Substitutions in a minibinder against a DUF86 protein

The target is a DUF86 domain-containing protein from Rhizobiaceae.

Target sequence: MKERRAIDYLNDMQKAASQALSFIGGLDEAAFAEDQLTFKAVAFCHFTIGAAASRLLVSHPEFATEHPNLPWARICGTGNRILDDVFDLDPSEIWEATYRTLPELLREIDAVRYWHAQGE

Starting minibinder: MTPLDEFAALLARESDDPRRQQLRGHLIALYNLIRYKQAVAAANADGGGDPEEDRKAIYDYVDDSFARYVQ

The two are predicted to dock like this:
């Protein structure tokens, strides 16, 4: 497999996070929990975010220490839980991760991009 | 009804709504991930597998599929 740049993994994470937030648009937690299609699709988004983050840290191990404001432990942990417990996922946990963690993740990715643009 | 039967039932529901079609695409990707994970587990039923190599294989599988389902 050809080496991917750190920014490529960040792009994947951003796309999946934005899509998860779009999927829950217009829903409250109760409606989300009752919509199995949406719930499972959002869970997959969280898995792909965690997978991309995990691959980024393997390929670019310094990146996490250079950007400690990104929620590495939370997004990697969520991805691993989905992989391990795919049939036993808690909709409330996925809702909270989407509603609270993903906006934080997107803000921190934007900050990383801003710094990289400044330091070209 | 098994958890995989639930996935199949959700996938059998068709819709012309583009948002519902995007959701179905993600569900298909999750379904394929589950099947791949089960195949890896079956290959290691004797306890001879390496968990680190299994996890890497699953992530490589997803990486190869990512562009098809997240676009």
């Amino acid at each position: 497999m050809k080496e991917r740049r750190a920014i490529d993994y960040l792009n994947d994470m951003q796309k999946a996070a934005s899509q998860a937030l779009s999927f829950i648009g217009g829903l409250d937690e109760a409606a989300f929990a009752e919509d199995q299609l949406t719930f499972k699709a959002v869970a997959f988004c969280h898995f792909t975010i965690g997978a991309a983050a995990s691959r980024l840290l393997v390929s670019h191990p310094e990146f996490a220490t250079e950007h400690p404001n990104l929620p590495w432990a939370r997004i990697c942990g969520t991805g691993n839980r989905i992989l391990d417990d795919v049939f036993d996922l808690d909709p409330s946990e996925i809702w909270e991760a989407t509603y609270r963690t993903l906006p934080e993740l997107l803000r921190e990715i934007d900050a990383v991009r801003y710094w990289h643009a400044q330091g070209e | 009804m098994t958890p995989l039967d639930e996935f199949a039932a959700l996938l059998a529901r068709e819709s012309d709504d583009p948002r519902r079609q995007q959701l179905r695409g993600h569900l298909i990707a999750l379904y394929n991930l589950i099947r791949y994970k089960q195949a890896v587990a079956a290959a290691n039923a004797d306890g001879g597998g390496d968990p680190e190599e299994d996890r890497k294989a699953i992530y490589d599988y997803v990486d190869d599929s990512f562009a098809r389902y997240v676009q």

All structures and binding outcomes here are computed predictions, not measurements.

The first variant is H26→Q, in helix 2 of the binder, where histidine rests against target Q19, F23, A41 and F44. With this substitution, the binder is predicted to hold the target more avidly than the starting design does. Glutamine keeps the three nonpolar contacts and hydrogen bonds to target Q19, so its flexible amide may suit this partly polar spot better than a ring. This becomes the running best.

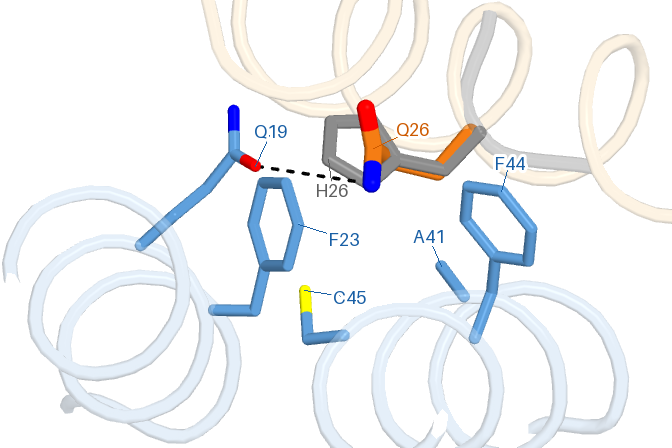
H26→Q near target Q19, F23, A41 and F44, with the old side chain gray, the new one orange and target residues blue. Throughout, dashed lines are the polar contacts of just the one model drawn; only those that persist from model to model count as bonds in the text.

Q71→L changes the binder's last residue, which only grazes target K15. Introduced into the running best, it leaves the predicted affinity about the same. Leucine does settle against that lysine, but a contact at a potentially mobile chain end probably counts for little. It is not kept.

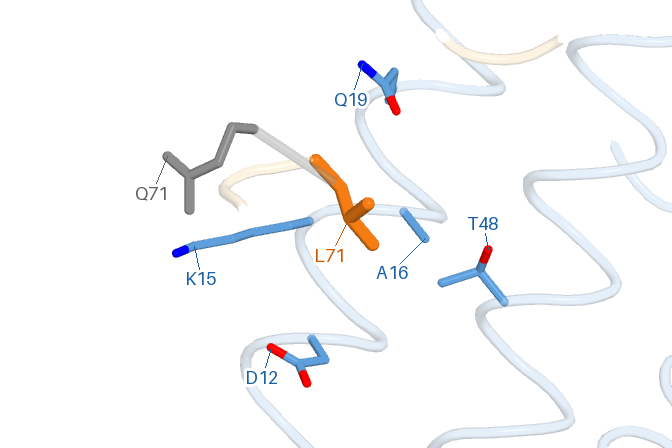
Q71→L with target D12, K15 and Q19.

F66→K replaces a helix 3 ring that lies against target D12 and T48. The model estimates that binding hardly changes. Lysine touches the same two residues, while binder V70 loses contact with target K15. The new positive charge forms no salt bridge with target D12, and binder F66 stays.

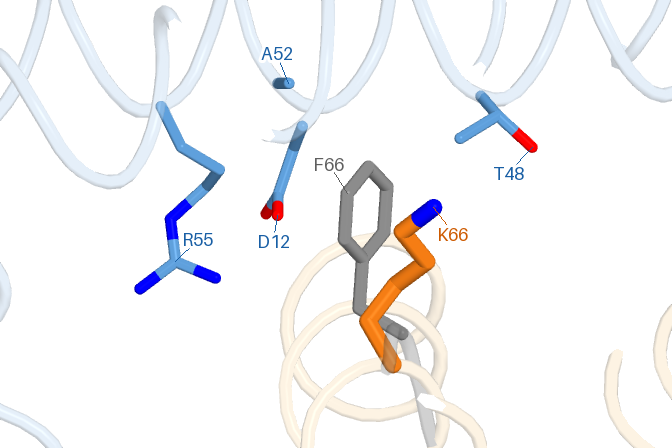
F66→K with target D12, T48, A52 and R55.

R55→E reverses a charge in helix 3, where the binder's arginine hydrogen bonds to target N80 and forms a salt bridge with target D84. The predicted verdict is a severely impaired binder. No reliable bound structure emerges, so there are no new contacts to inspect. A reasonable inference is that glutamate turns attraction to the aspartate into repulsion.

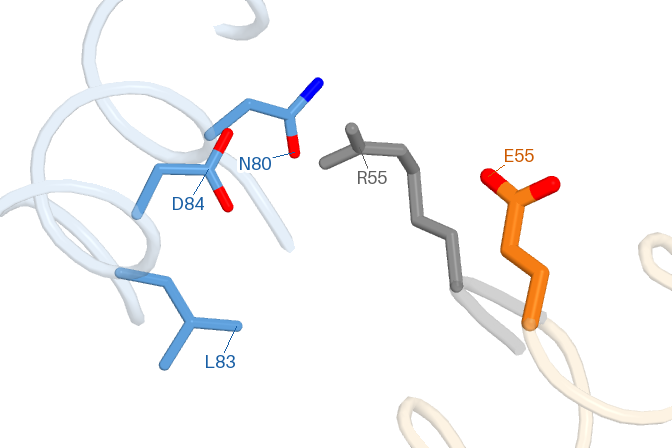
Binder R55→E with target N80, L83 and D84.

R55→E/V62→L combines that reversal with a change to a helix 3 valine that touches target F47. The modelled complex binds far less tightly than the running best, and again its geometry is uncertain. Since R55→E does comparable damage alone, this says little about leucine at position 62. Neither substitution is kept.

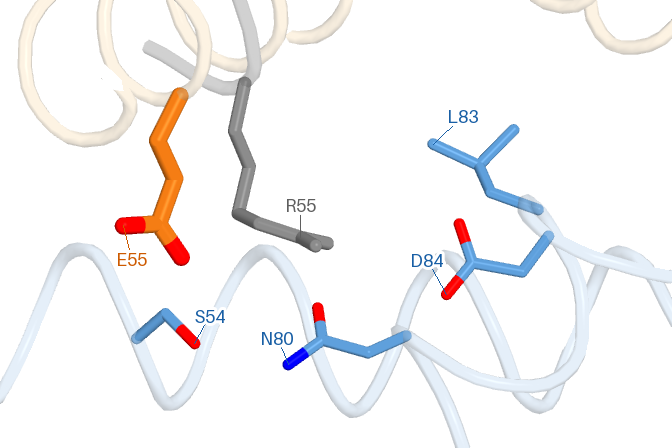
Binder R55→E, from the double variant, with target S54, N80, L83 and D84.

R19→Q alters a helix 2 arginine that leans on target F23 and hydrogen bonds to the backbone of target S22, F23 and G25. This variant is expected to bind about as well as the running best. Glutamine only brushes target S22 and F23, while elsewhere binder E6 gains a salt bridge to target K40. The arginine's hydrogen bonds may be worth little, or their loss may be offset. The running best is unchanged.

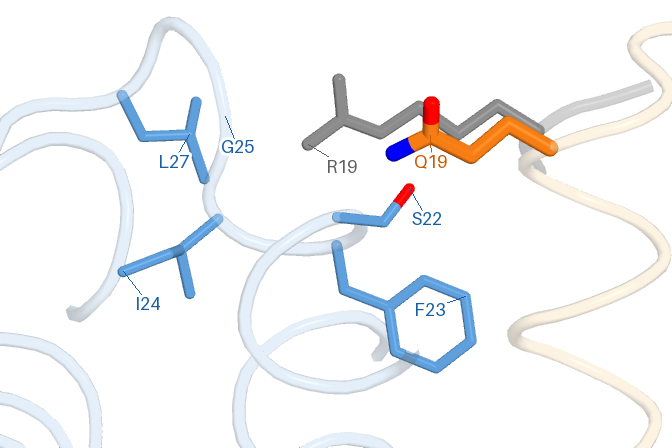
Binder R19→Q with target S22, F23 and G25.

F66→N puts a small polar residue in place of the ring beside target D12 and T48. With it, the binder is predicted to bind much as before. Asparagine scarcely reaches either residue, which, together with the lysine result, suggests that position 66 contributes little in this design. Phenylalanine again stays.

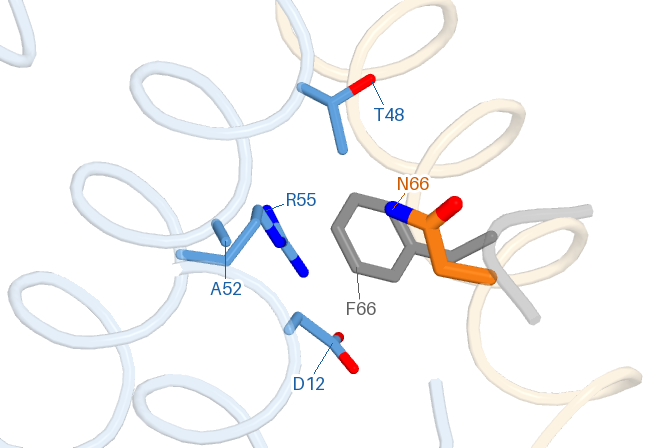
F66→N with target D12, T48, A52 and R55.

K37→A trims a helix 2 lysine that lies against target L83 and hydrogen bonds to its backbone. Introduced into the binder, it gives a computed affinity that is badly compromised, with no dependable placement on the target. Alanine has neither the reach nor a side-chain donor, so the likely cause is the loss of an anchor. The lysine is retained.

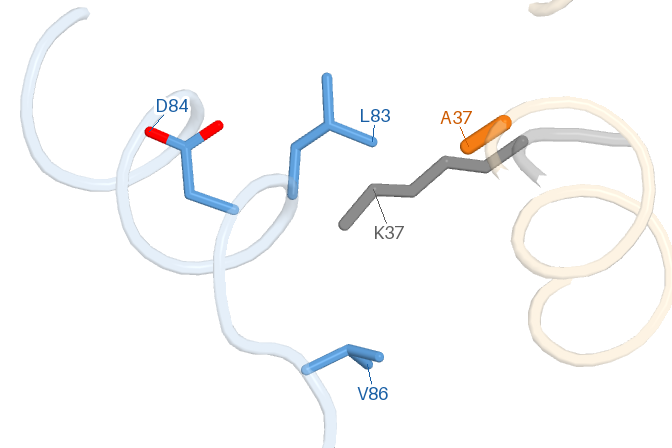
K37→A with target L83, D84 and V86.

P3→W sits at the start of helix 1, where proline touches target F87. The model estimates that it sharply diminishes binding, and cannot settle on a bound arrangement. The bulky indole may not fit beside that ring, or proline may help shape the start of the helix; the result cannot separate the two. Binder P3 stays.

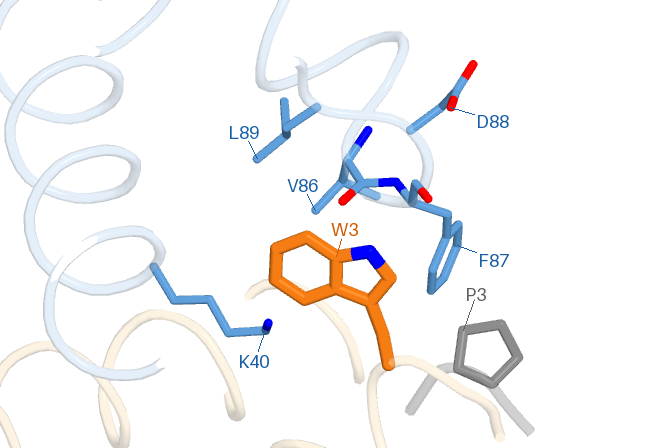
P3→W with target K40, V86 and F87.

R20→L replaces a helix 2 arginine that forms a salt bridge with target D35 and touches target L37. The predicted verdict is an impaired binder. Leucine keeps the nonpolar contact but cannot pair with the aspartate. Binder R19 takes over that salt bridge while giving up its hydrogen bond to target S22, apparently an incomplete repair. The variant is set aside.

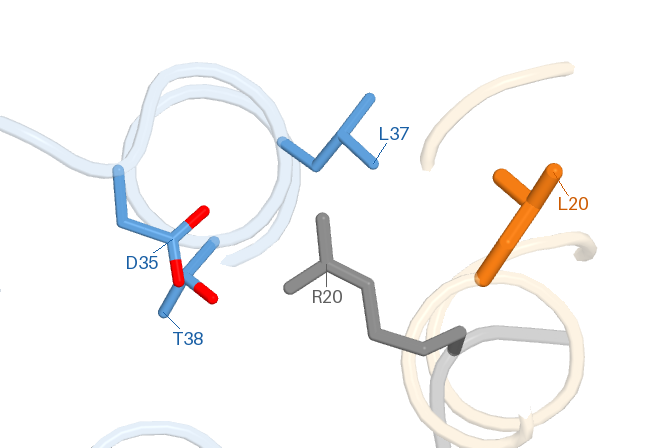
R20→L with target D35, L37 and T38.

L23→E/Q38→T changes two helix 2 residues: the leucine nestles among target F23, L37, T38 and A41, while the glutamine just skims target F87. The complex is predicted to be far weaker than with the running best, and has no trustworthy structure. Burying a carboxylate in a mostly nonpolar hollow is the more obvious suspect, but neither substitution is tested alone. Both are dropped.

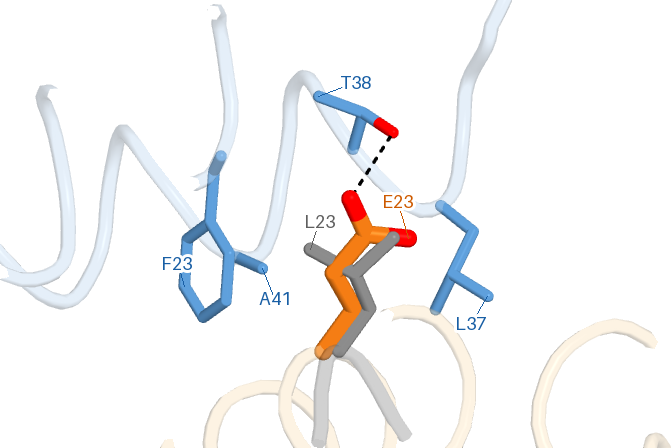
L23→E with target F23, L37, T38 and A41.

A29→V/V62→Y enlarges a helix 2 alanine that touches target F44 and the helix 3 valine on target F47. This variant is expected to bind more avidly than the running best. Binder V29 stays on target F44, and binder Y62 reaches both F47 and A51 of the target, although binder R55 loses its hydrogen bond to target N80. Fuller coverage of this aromatic surface plausibly explains the gain, which cannot be assigned to either substitution alone. Both are carried forward.

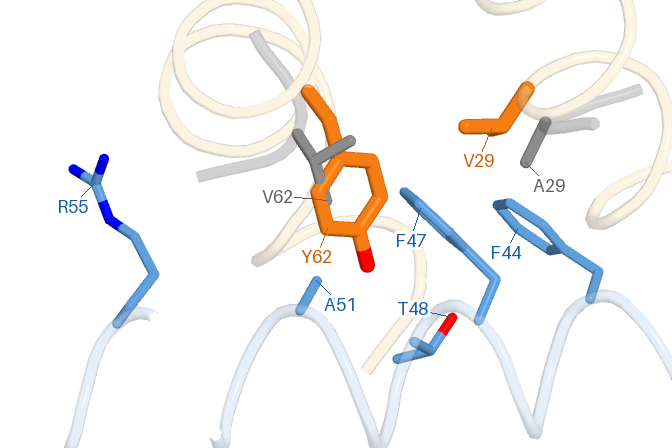
A29→V/V62→Y with target F44, F47, T48 and A51.

I58→F is in helix 3, where isoleucine contacts target L83. With this substitution, the binder is predicted to bind far more avidly. Phenylalanine spans target F47 and L83, and elsewhere binder K37 gains a salt bridge with target D84. The longer, flat side chain probably joins two hydrophobic contacts into one continuous patch. This is the new running best.

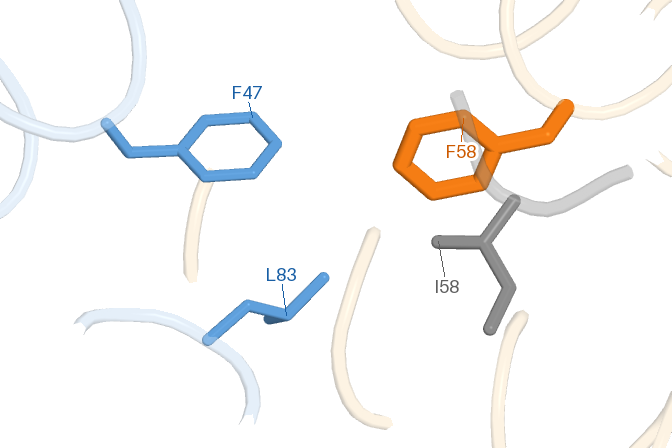
I58→F with target F47 and L83.

L27→A shortens a helix 2 leucine that presses on target L37 and K40. Introduced into the binder, it gives an improved predicted affinity. Alanine makes only glancing contact, but binder L10 and R24 now both meet target L37, while a few contacts are lost elsewhere. Removing bulk may let the neighbors settle closer, though the contacts alone do not clearly explain the gain. It joins the running best.

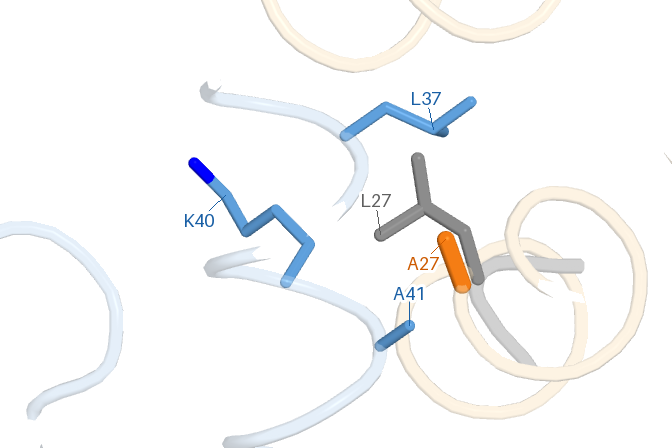
Binder L27→A with target L37, K40 and A41.

L23→P returns to the helix 2 leucine surrounded by target F23, L37, T38 and A41. The model estimates a large loss of binding and offers no convincing complex. Proline lacks the backbone NH needed for helical hydrogen bonding, so it probably distorts the helix as well as leaving the hollow underfilled. Leucine stays.

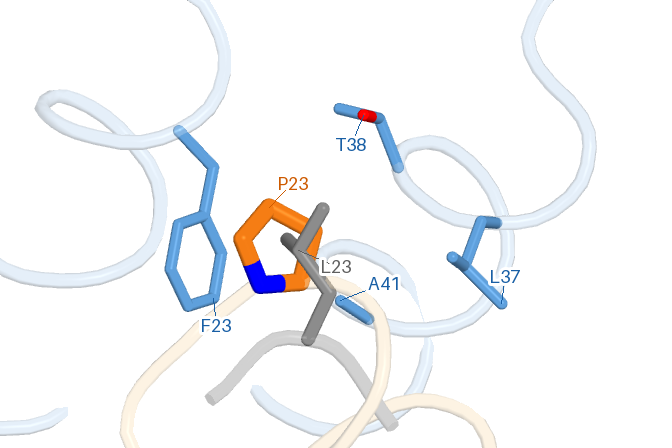
L23→P with target F23, L37, T38 and A41.

F58→R puts a charged side chain in place of the helix 3 ring spanning target F47 and L83. The computed verdict is a greatly impaired binder. Arginine finds no consistent partner on the target, and nearby binder R55 and Y59 lose their contacts with target V58 and R55, respectively. This nonpolar patch presumably cannot repay the cost of stripping water from a charge. Phenylalanine is retained.

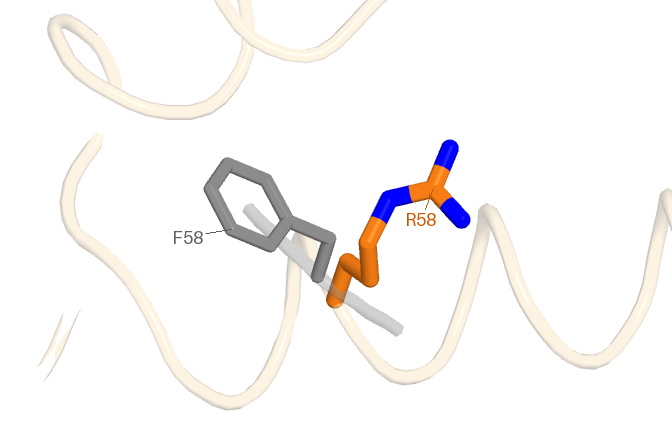
F58→R, with the old binder laid onto the new pose and no target residue near enough to draw.

Q26→N/Y62→V shortens the helix 2 glutamine, which now touches target F23, A41 and F44 without its earlier hydrogen bond, and reverts the helix 3 tyrosine, which now lies on target F44 and F47 and hydrogen bonds to target T48. The modelled complex binds far less tightly than the running best. Asparagine keeps the glutamine's contacts and adds a hydrogen bond to target Q19, whereas valine reaches only target F47, and binder F66 loses target F44. That points toward the missing tyrosine, but the two substitutions are not separated. Neither is kept.

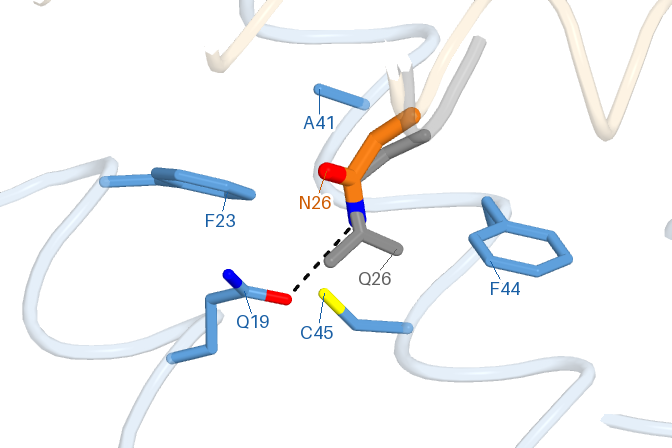
Q26→N with target Q19, F23, A41 and F44.

The best design overall carries H26→Q/L27→A/A29→V/I58→F/V62→Y and is predicted to bind far better than the start, with a confidently modelled interface.

Final sequence: MTPLDEFAALLARESDDPRRQQLRGQAIVLYNLIRYKQAVAAANADGGGDPEEDRKAFYDYYDDSFARYVQ

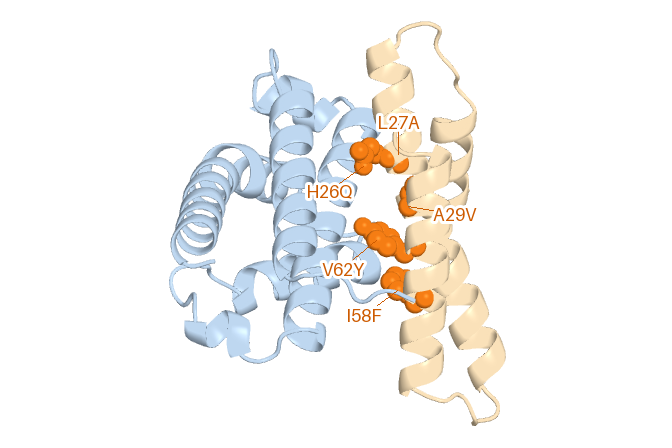
The whole final complex, with the target pale blue, the binder pale orange and side chains that differ from the start as orange spheres.

Against this target, the predictions favor broad hydrophobic coverage of its F44, F47 and L83. The clearest case is binder position 58, where phenylalanine far outperforms both isoleucine and arginine. Binder V29 and Y62 extend that coverage, though their support comes only from paired substitutions. Along helix 2, the predictions favor leucine at 23 for the hollow between target F23 and L37, glutamine over histidine at 26, and alanine over leucine at 27, so more bulk does not always help.

Around that core, they favor positive side chains: binder R20 for target D35, and binder K37 for target L83 and D84. Arginine is also strongly preferred to glutamate at binder position 55, although its salt bridge is absent from the final complex. Binder positions 19, 66 and 71 tolerate the substitutions tried without a predicted gain. What the predictions suggest avoiding is charge on the nonpolar patches, proline within helix 2, tryptophan in place of binder P3, removal of binder R20 or K37, and an acidic side chain facing target D84.